User: The target is a DUF2867 domain-containing protein from Streptomyces, possibly one domain of a longer chain. The binder is an 82-residue minibinder.
Target sequence: MAGPTVRRDAEPVTERAVSSLGGYDHVSTVAVDVPPDRSAVHFTQAMMSSPPGWVVGLMKTRDKLVKPFGLKVGHVTAPKTVKSGERLGPMRVLTVSDDEVMAGKDDKHLSYRCVFVVREGKRGPEGVCTTVVRYHRPAGRMYFRTIEPFHHMILAGMAKRGAA
Starting binder: GAEEILKEAEKIFEEFMEEVKKAMLKRPFAPYEYDRLFRILVLYKYVKKFANKGSEEGLEMAEDLFEMFKNQAEDFMEYLRE

The predicted pose of the binder on its target:
């Protein structure tokens, strides 16, 4: 009955991110089972997609409410490409391979990387998104610690979308 | 000083909220877009908090937070206008 279960205790994928940042102060993960043959790029695109799942549910009842108000599949967005140097939400894609996408952002207050991986897990293929953060200033640390619980919750919701 | 930071932050925040409202009327936000919005709202709240403390430490914190706020708000507005 429940949708995909998101795990928050999956083994983080940190090697490239830590090398890129030169260290770290925070690491967290979200992970979810994914279909066979899912690529890291597809997992990334799916996690970054719109609309939310509740909108999709409304579209399934379109005879009743949604159709006349422009909640159409044509307004669904996801990144069309995932290539080094391109934007990915607030981040820029840094490296891309068959099984790993790393994106990130550098700021004088803090820097971070998000690593999107597809790998074989205990229950079959899984997608893992690892967030690695390095603080540079007290303001950056305070800011990230404040937003982190909401960010982690959002990542869990994104991971569910990445399972599709 | 603190007064300048508050004035500049309010100007940016008003423009930012107008752009967010326009964008949300066009389509639903993806989860990461809500994450970006929340981060910017937190930064604005903290800019005001520290700018209003009346201390040297508060002003230094407000300056750092304002820089983060301005950069993130302007970047998201540019993104939303695309």
């Amino acid at each position: 009955m429940a949708g995909p279960t998101v795990r928050r205790d999956a083994e983080p994928v940190t090697e490239r991110a830590v090398s890129s940042l030169g260290g770290y102060d925070h690491v967290s993960t979200v992970a979810v089972d994914v279909p066979p043959d899912r690529s890291a790029v597809h997992f990334t695109q799916a996690m970054m997609s719109s609309p939310p799942g509740w909108v999709v549910g409304l579209m399934k009842t379109r005879d009743k409410l949604v159709k006349p108000f422009g909640l159409k599949v044509g307004h669904v967005t996801a990144p069309k490409t995932v290539k080094s140097g391109e934007r990915l939400g607030p981040m820029r894609v840094l490296t891309v391979s068959d099984d790993e996408v790393m994106a990130g952002k550098d700021d004088k207050h803090l820097s971070y990387r998000c690593v999107f991986v597809v790998r074989e897990g205990k229950r079959g293929p899984e997608g893992v998104c690892t967030t690695v953060v390095r603080y540079h200033r007290p303001a950056g640390r305070m800011y990230f610690r404040t937003i982190e619980p909401f960010h982690h919750m959002i990542l869990a919701g994104m991971a569910k979308r990445g399972a599709a | 000083g603190a007064e300048e930071i508050l004035k500049e932050a309010e100007k940016i925040f008003e423009e930012f909220m107008e752009e967010v409202k326009k964008a949300m009327l066009k389509r639903p936000f993806a989860p990461y877009e809500y994450d970006r919005l929340f981060r910017i709202l937190v930064l604005y709240k903290y800019v005001k908090k520290f700018a209003n403390k009346g201390s040297e430490e508060g002003l230094e914190m407000a300056e750092d937070l304002f820089e983060m706020f301005k950069n993130q708000a302007e970047d998201f507005m540019e993104y939303l206008r695309e």
How does this design sit?

Model: Helices 2 and 3 of the binder do the work. On helix 2, Pro31 and Tyr32 meet the target's Met158, Asp35 hydrogen-bonds to its His151, and Phe38, Arg39, Val42, Tyr46 and Phe50 run along its Tyr143, Thr146, Ile147, Phe150 and Met142. On helix 3, Leu65 and Met68 cover the target around Ala139, while Asp64, Glu67 and Asp75 form salt bridges with its Arg137, Lys108 and Arg87. These structures and effects come from a prediction model, not from measurement, and real binding may differ.

User: The first mutant puts alanine in place of Glu67 and methionine in place of Gln72, both on helix 3. What happens?

Model: Predicted affinity is lower, so the starting design remains the incumbent. Glu67 pairs with the target's Lys108 and touches His109; Ala67 hardly reaches either. Gln72 hydrogen-bonds to the target's Tyr143, whereas Met72 only makes contact with it. Losing a charge pair and a polar bond together probably hurts, though the two mutations aren't separated.

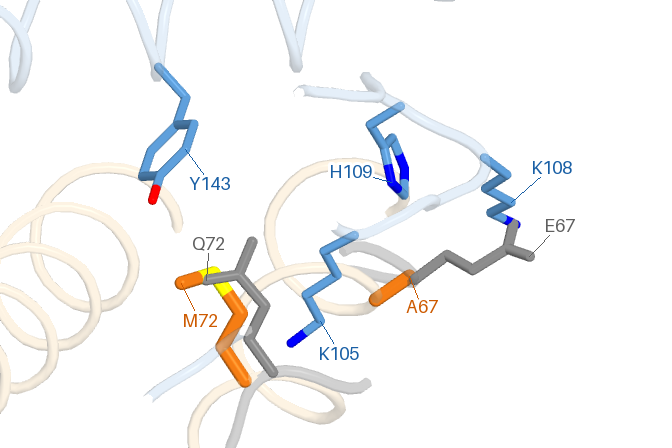
Glu67 to alanine and Gln72 to methionine, old side chains gray and new ones orange, near the target's Lys105, Lys108, His109 and Tyr143 in blue. In every panel, a dashed line is a polar contact in that particular model; a bond that most other predictions lack is treated as absent in the text.

User: Next, tyrosine in place of Phe50 on helix 2, with alanine in place of Met68 on helix 3?

Model: The modelled interaction gets much weaker, and the incumbent stays. Tyr50 still touches the target's Met142, as Phe50 does. Met68 spans the target's His109, Ala139, Gly140 and Tyr143, but Ala68 keeps only His109. Asp75 also loses its salt bridge with the target's Arg87. Alanine is probably too short to fill methionine's place, but the contribution of Tyr50 is unknown.

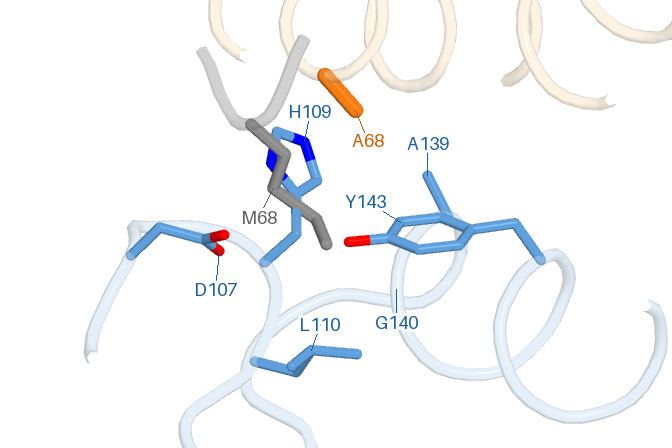
Met68 to alanine, near the target's Asp107, His109, Leu110, Ala139, Gly140 and Tyr143.

User: What about methionine in place of Tyr34 on helix 2, and glutamate in place of Asp75 on helix 3?

Model: Predicted affinity is lower; the incumbent is kept. Position 34 has only a marginal contact with the target's Phe150 before and after. Asp75 pairs with the target's Arg87, while the longer Glu75 pairs with its Lys105 instead. One salt bridge replaces another, so the contacts don't really explain the drop.

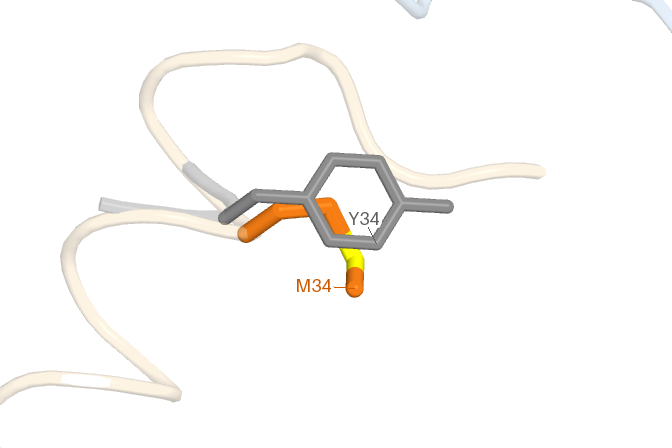
Tyr34 to methionine, with no target residue close enough to be drawn.

User: Now leucine in place of Pro31, at the start of helix 2, and tyrosine in place of Phe38, further along it?

Model: The modelled interaction gets stronger, and this mutant becomes the incumbent. Pro31 touches only the target's Met158. Leu31 adds Ser50, Pro51, Pro52, Ile154 and Gly157, plus a backbone-to-backbone hydrogen bond with Ser50. Tyr38 keeps Phe38's contacts with the target's Ile147 and Phe150. The new contacts at 31 are the likelier source of the gain, but the pair is tested only together.

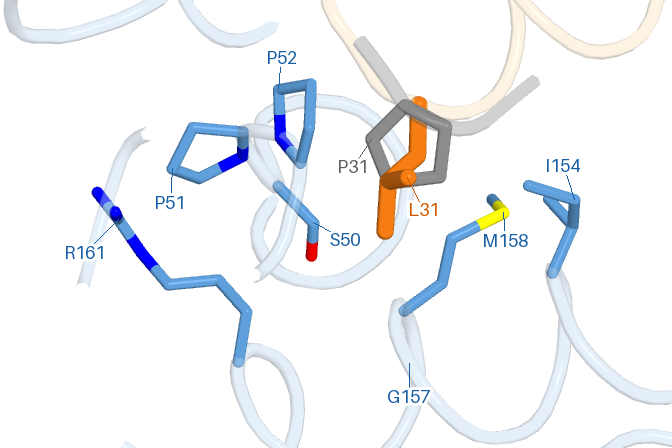
Pro31 to leucine, near the target's Ser50, Pro51, Pro52, Ile154, Gly157, Met158 and Arg161.

User: From there, phenylalanine in place of Leu31 and asparagine in place of Asp35, one turn along helix 2?

Model: Predicted affinity is much lower, so Leu31 and Asp35 stay. Phe31 keeps several apolar contacts but loses the backbone bond with the target's Ser50, along with Pro52 and Gly157. Asn35 still touches the target's Ile154 but no longer hydrogen-bonds to His151. The binder also shifts in its pose, perhaps because the bulkier ring fits poorly, though either mutation could contribute.

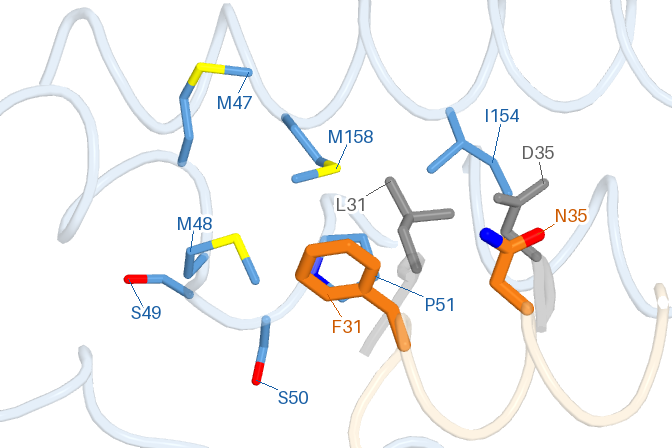
Leu31 to phenylalanine and Asp35 to asparagine, near the target's Met47, Met48, Ser49, Ser50, Pro51, Ile154 and Met158.

User: Glutamine in place of Arg27, in the loop before helix 2, and arginine in place of Leu65 on helix 3?

Model: The modelled interaction gets much weaker, and the incumbent holds. Arg27 is only marginally near the target's Lys72, whereas Leu65 sits against its Ala139 and Met142. The model can't place this mutant reliably, so it offers no new contacts to compare. A charged side chain in an apolar spot is a plausible cause, but not an isolated one.

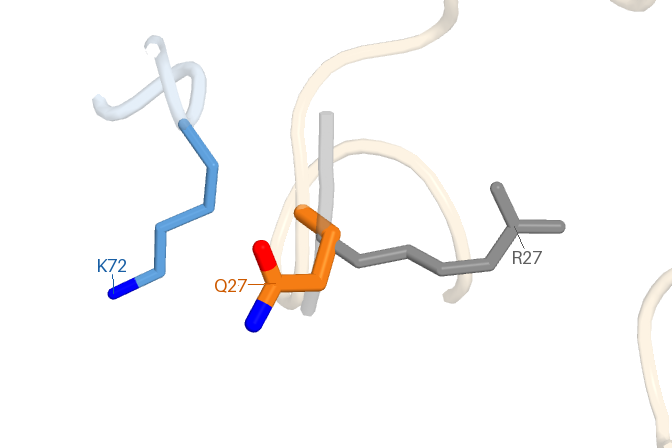
Arg27 to glutamine, laid onto the earlier design's pose, near the target's Lys72.

User: Serine in place of Pro28 in that loop, with arginine in place of Asp64 on helix 3?

Model: Predicted affinity falls a long way; neither mutation is carried forward. Ser28's side chain gains a hydrogen bond to the backbone of the target's Gly74. Asp64, however, has a salt bridge with the target's Arg137 and a backbone hydrogen bond to His109, and Arg64 has neither. The pose shifts, and Leu31 loses its bond with Ser50. Placing positive charge near Arg137 likely does harm.

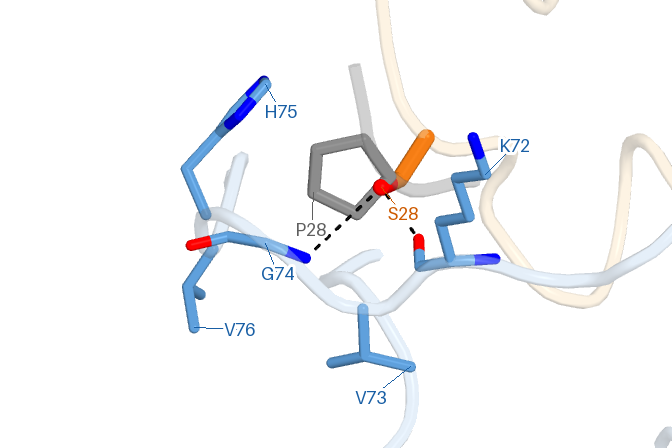
Pro28 to serine, near the target's Lys72, Val73, Gly74, His75 and Val76.

User: Histidine in place of Phe50 on helix 2, and glycine in place of Asp75 on helix 3?

Model: The modelled interaction is much weaker, so the incumbent is unchanged. His50 still touches the target's Met142. Gly75 has no side chain to continue Asp75's salt bridge with Arg87, and Tyr46 loses its hydrogen bond to the target's Thr146. The missing charge pair probably matters, but His50 can't be cleared.

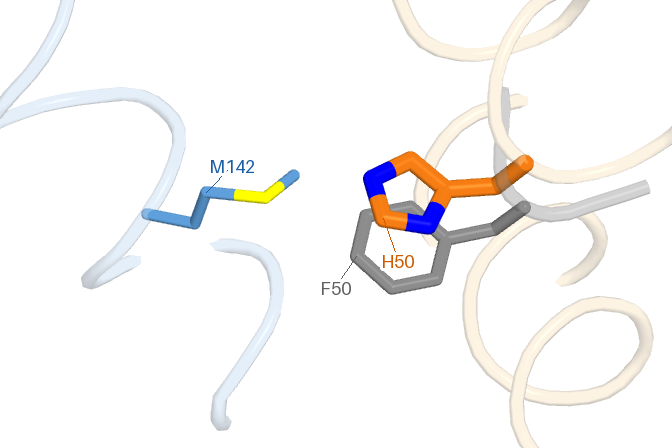
Phe50 to histidine, near the target's Met142.

User: Lysine in place of Arg27 in the loop, and tyrosine in place of Asp64?

Model: Predicted affinity is much lower, and the incumbent stays put. Lys27 preserves the charge at a position with little contact. Tyr64 can't supply the negative charge that Asp64 offers the target's Arg137, which may be the main problem. The predicted placement is too uncertain to say what Tyr64 touches.

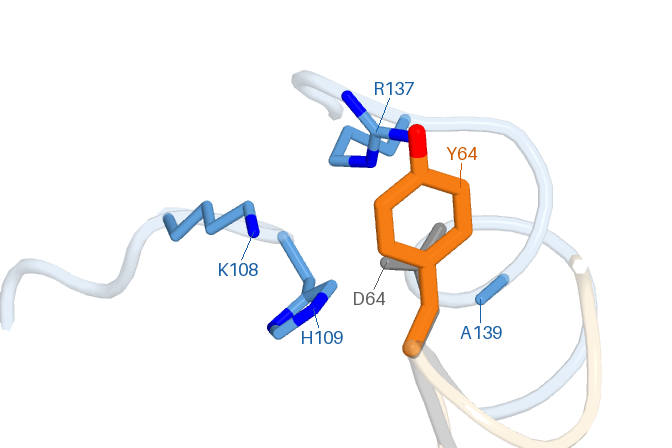
Asp64 to tyrosine, laid onto the earlier design's pose, near the target's Lys108, His109, Arg137 and Ala139.

User: Histidine in place of Tyr46 on helix 2, with glutamate in place of Asp64?

Model: The modelled interaction is about level, so the incumbent is retained. His46 keeps the target's Met142 but loses both contact and hydrogen bond with Thr146. Glu64 retains the salt bridge with Arg137 and the backbone bond to His109, and gains a side-chain bond to His109. Keeping the negative charge may offset the loss at 46.

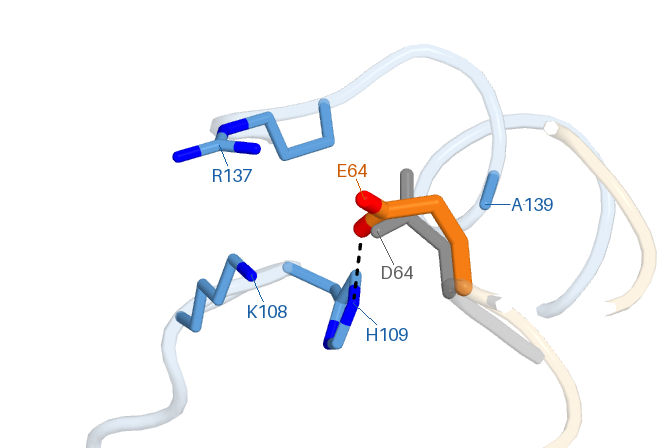
Asp64 to glutamate, near the target's Lys108, His109, Arg137 and Ala139.

User: Leucine in place of Ala30, in the loop just before helix 2, and phenylalanine in place of Leu65 on helix 3?

Model: Predicted affinity is higher, and this mutant is the new incumbent. Ala30 touches the target's Val76; Leu30 instead reaches Ser49, Ser50 and Pro51. Phe65 keeps Leu65's contacts with the target's Ala139 and Met142 and adds Tyr143. Larger apolar side chains probably cover more of the surface here, though the gain can't be divided between them.

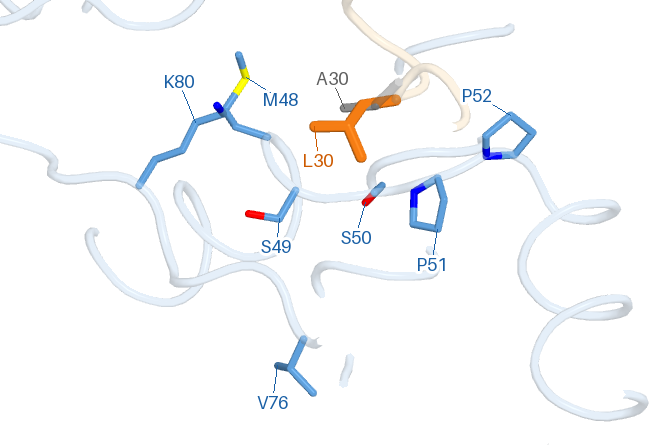
Ala30 to leucine, near the target's Met48, Ser49, Ser50, Pro51, Pro52, Val76 and Lys80.

User: Glutamate in place of Asp64 again, now with valine in place of Met68?

Model: The modelled interaction gets weaker; Asp64 and Met68 remain. Glu64 keeps its salt bridge with the target's Arg137 but this time loses His109. Val68 also retains only His109, giving up Ala139, Gly140 and Tyr143. Valine's shorter side chain is a reasonable suspect, but Glu64 may share the blame.

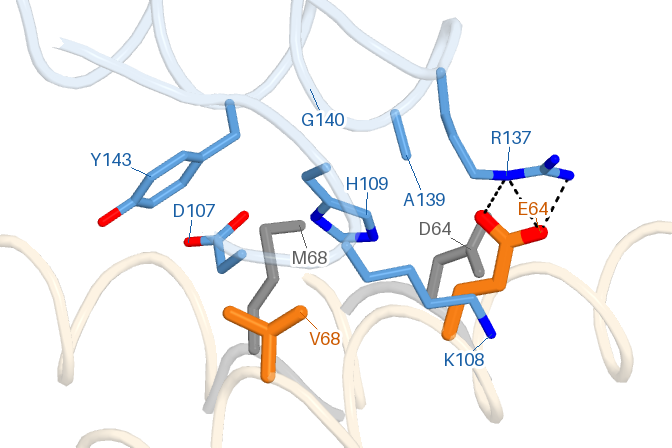
Asp64 to glutamate and Met68 to valine, near the target's Asp107, Lys108, His109, Arg137, Ala139, Gly140 and Tyr143.

User: Arginine in place of Phe29 in the loop, and threonine in place of Tyr38 on helix 2?

Model: Predicted affinity is practically unchanged, and the incumbent is kept. Position 29 only grazes the target's Pro51 and Pro52 either way. Thr38 still touches the target's Phe150 but drops Ile147, as expected of a smaller side chain. The model seems to tolerate that loss, at least in this pairing.

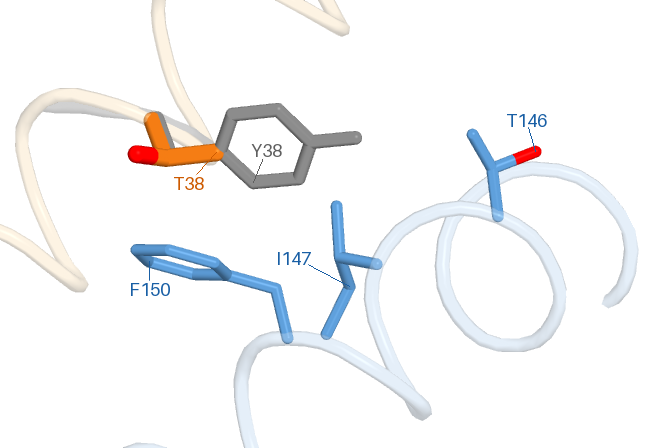
Tyr38 to threonine, near the target's Thr146, Ile147 and Phe150.

User: Glycine in place of Leu31, and serine in place of Asn52, both on helix 2?

Model: The modelled interaction barely moves, so the incumbent remains. Position 52 has no steady target contact. Gly31 gives up all of Leu31's side-chain contacts, yet keeps the backbone bond with the target's Ser50. That bond may therefore matter more at 31 than the leucine side chain does.

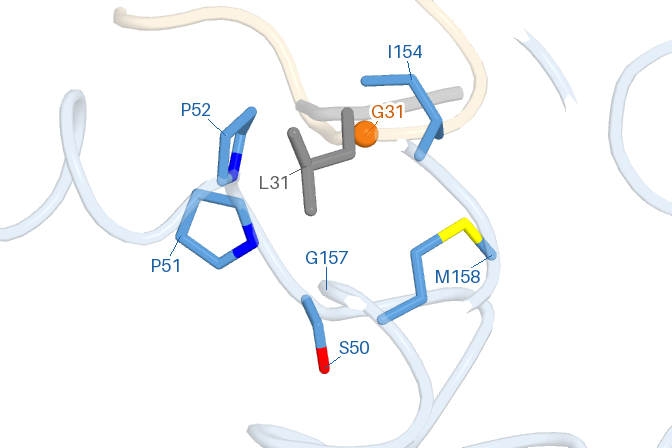
Leu31 to glycine, near the target's Ser50, Pro51, Pro52, Ile154, Gly157 and Met158.

User: Glutamine in place of Arg39 on helix 2, and glutamate in place of Gln72 on helix 3?

Model: Predicted affinity is roughly the same, with no change of incumbent. Arg39 hydrogen-bonds to the target's Tyr143 and His151; Gln39 loses both bonds but still touches Tyr143 and Ile147. Glu72 swaps Gln72's hydrogen bond to Tyr143 for a salt bridge with Lys105. The new charge pair may compensate for what is lost.

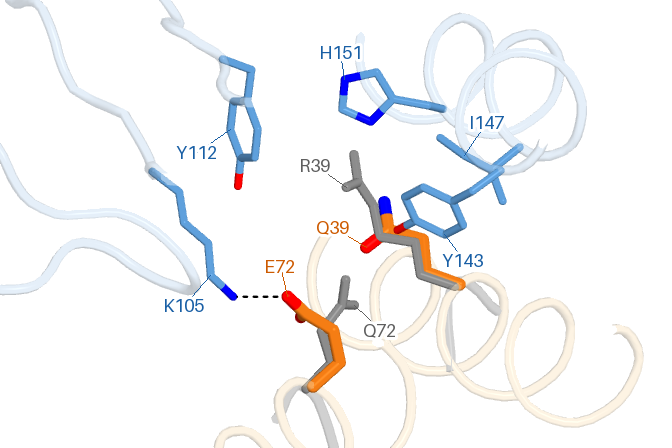
Arg39 to glutamine and Gln72 to glutamate, near the target's Lys105, Tyr112, Tyr143, Ile147 and His151.

User: And threonine in place of both Val42 on helix 2 and Met68 on helix 3?

Model: The modelled interaction gets weaker, and the incumbent stands. Thr42 keeps the target's Thr146 and Ile147 and adds Tyr143, so its contacts show no obvious fault. Thr68 retains only His109 of Met68's four partners. The shorter side chain at 68 is the likelier cause, though the mutations aren't separated.

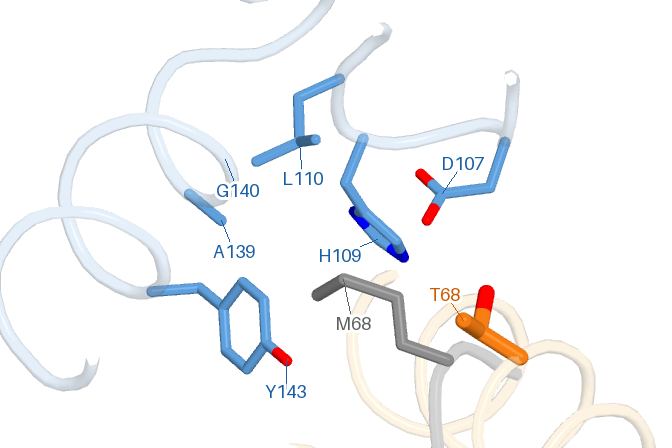
Met68 to threonine, near the target's Asp107, His109, Leu110, Ala139, Gly140 and Tyr143.

User: So which design is best overall?

Model: The one carrying Leu30, Leu31, Tyr38 and Phe65, with a predicted affinity far higher than the starting design's.
Final design: GAEEILKEAEKIFEEFMEEVKKAMLKRPFLLYEYDRLYRILVLYKYVKKFANKGSEEGLEMAEDFFEMFKNQAEDFMEYLRE

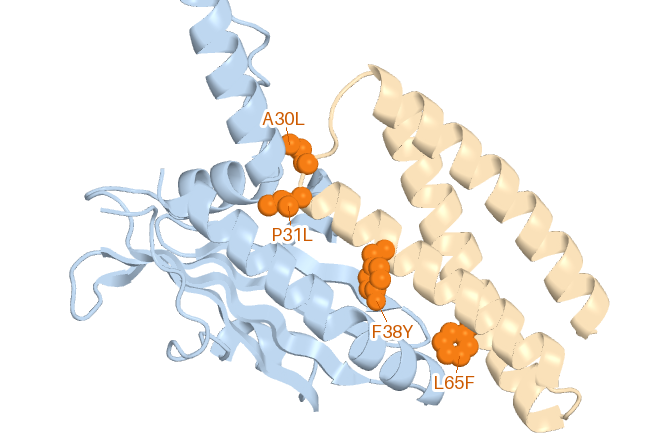
The whole final complex, target pale blue and binder pale orange, with the side chains that differ from the start as orange spheres.

User: What does this target want from a binder?

Model: The predictions favor an apolar helix 3 face with acidic residues around it. Position 68 wants methionine's length: alanine, valine and threonine all come with losses, always alongside another mutation. Position 65 suits a large apolar residue, and arginine there is a poor bet. Position 64 needs a negative charge for the target's Arg137; aspartate is safest, glutamate is less certain, and arginine or tyrosine is best avoided. Asp75 and Glu67 also look worth keeping for the target's Arg87 and Lys108, while 72 accepts glutamate more readily than methionine.

On helix 2, position 31 should preserve the backbone bond with the target's Ser50. Leucine and glycine both do, whereas phenylalanine is risky. Asp35 and Phe50 are prudent to keep, though their replacements are never tested alone. Positions 38, 39 and 46 look more forgiving. In the loop before the helix, leucine at 30 is favored as part of a successful pair.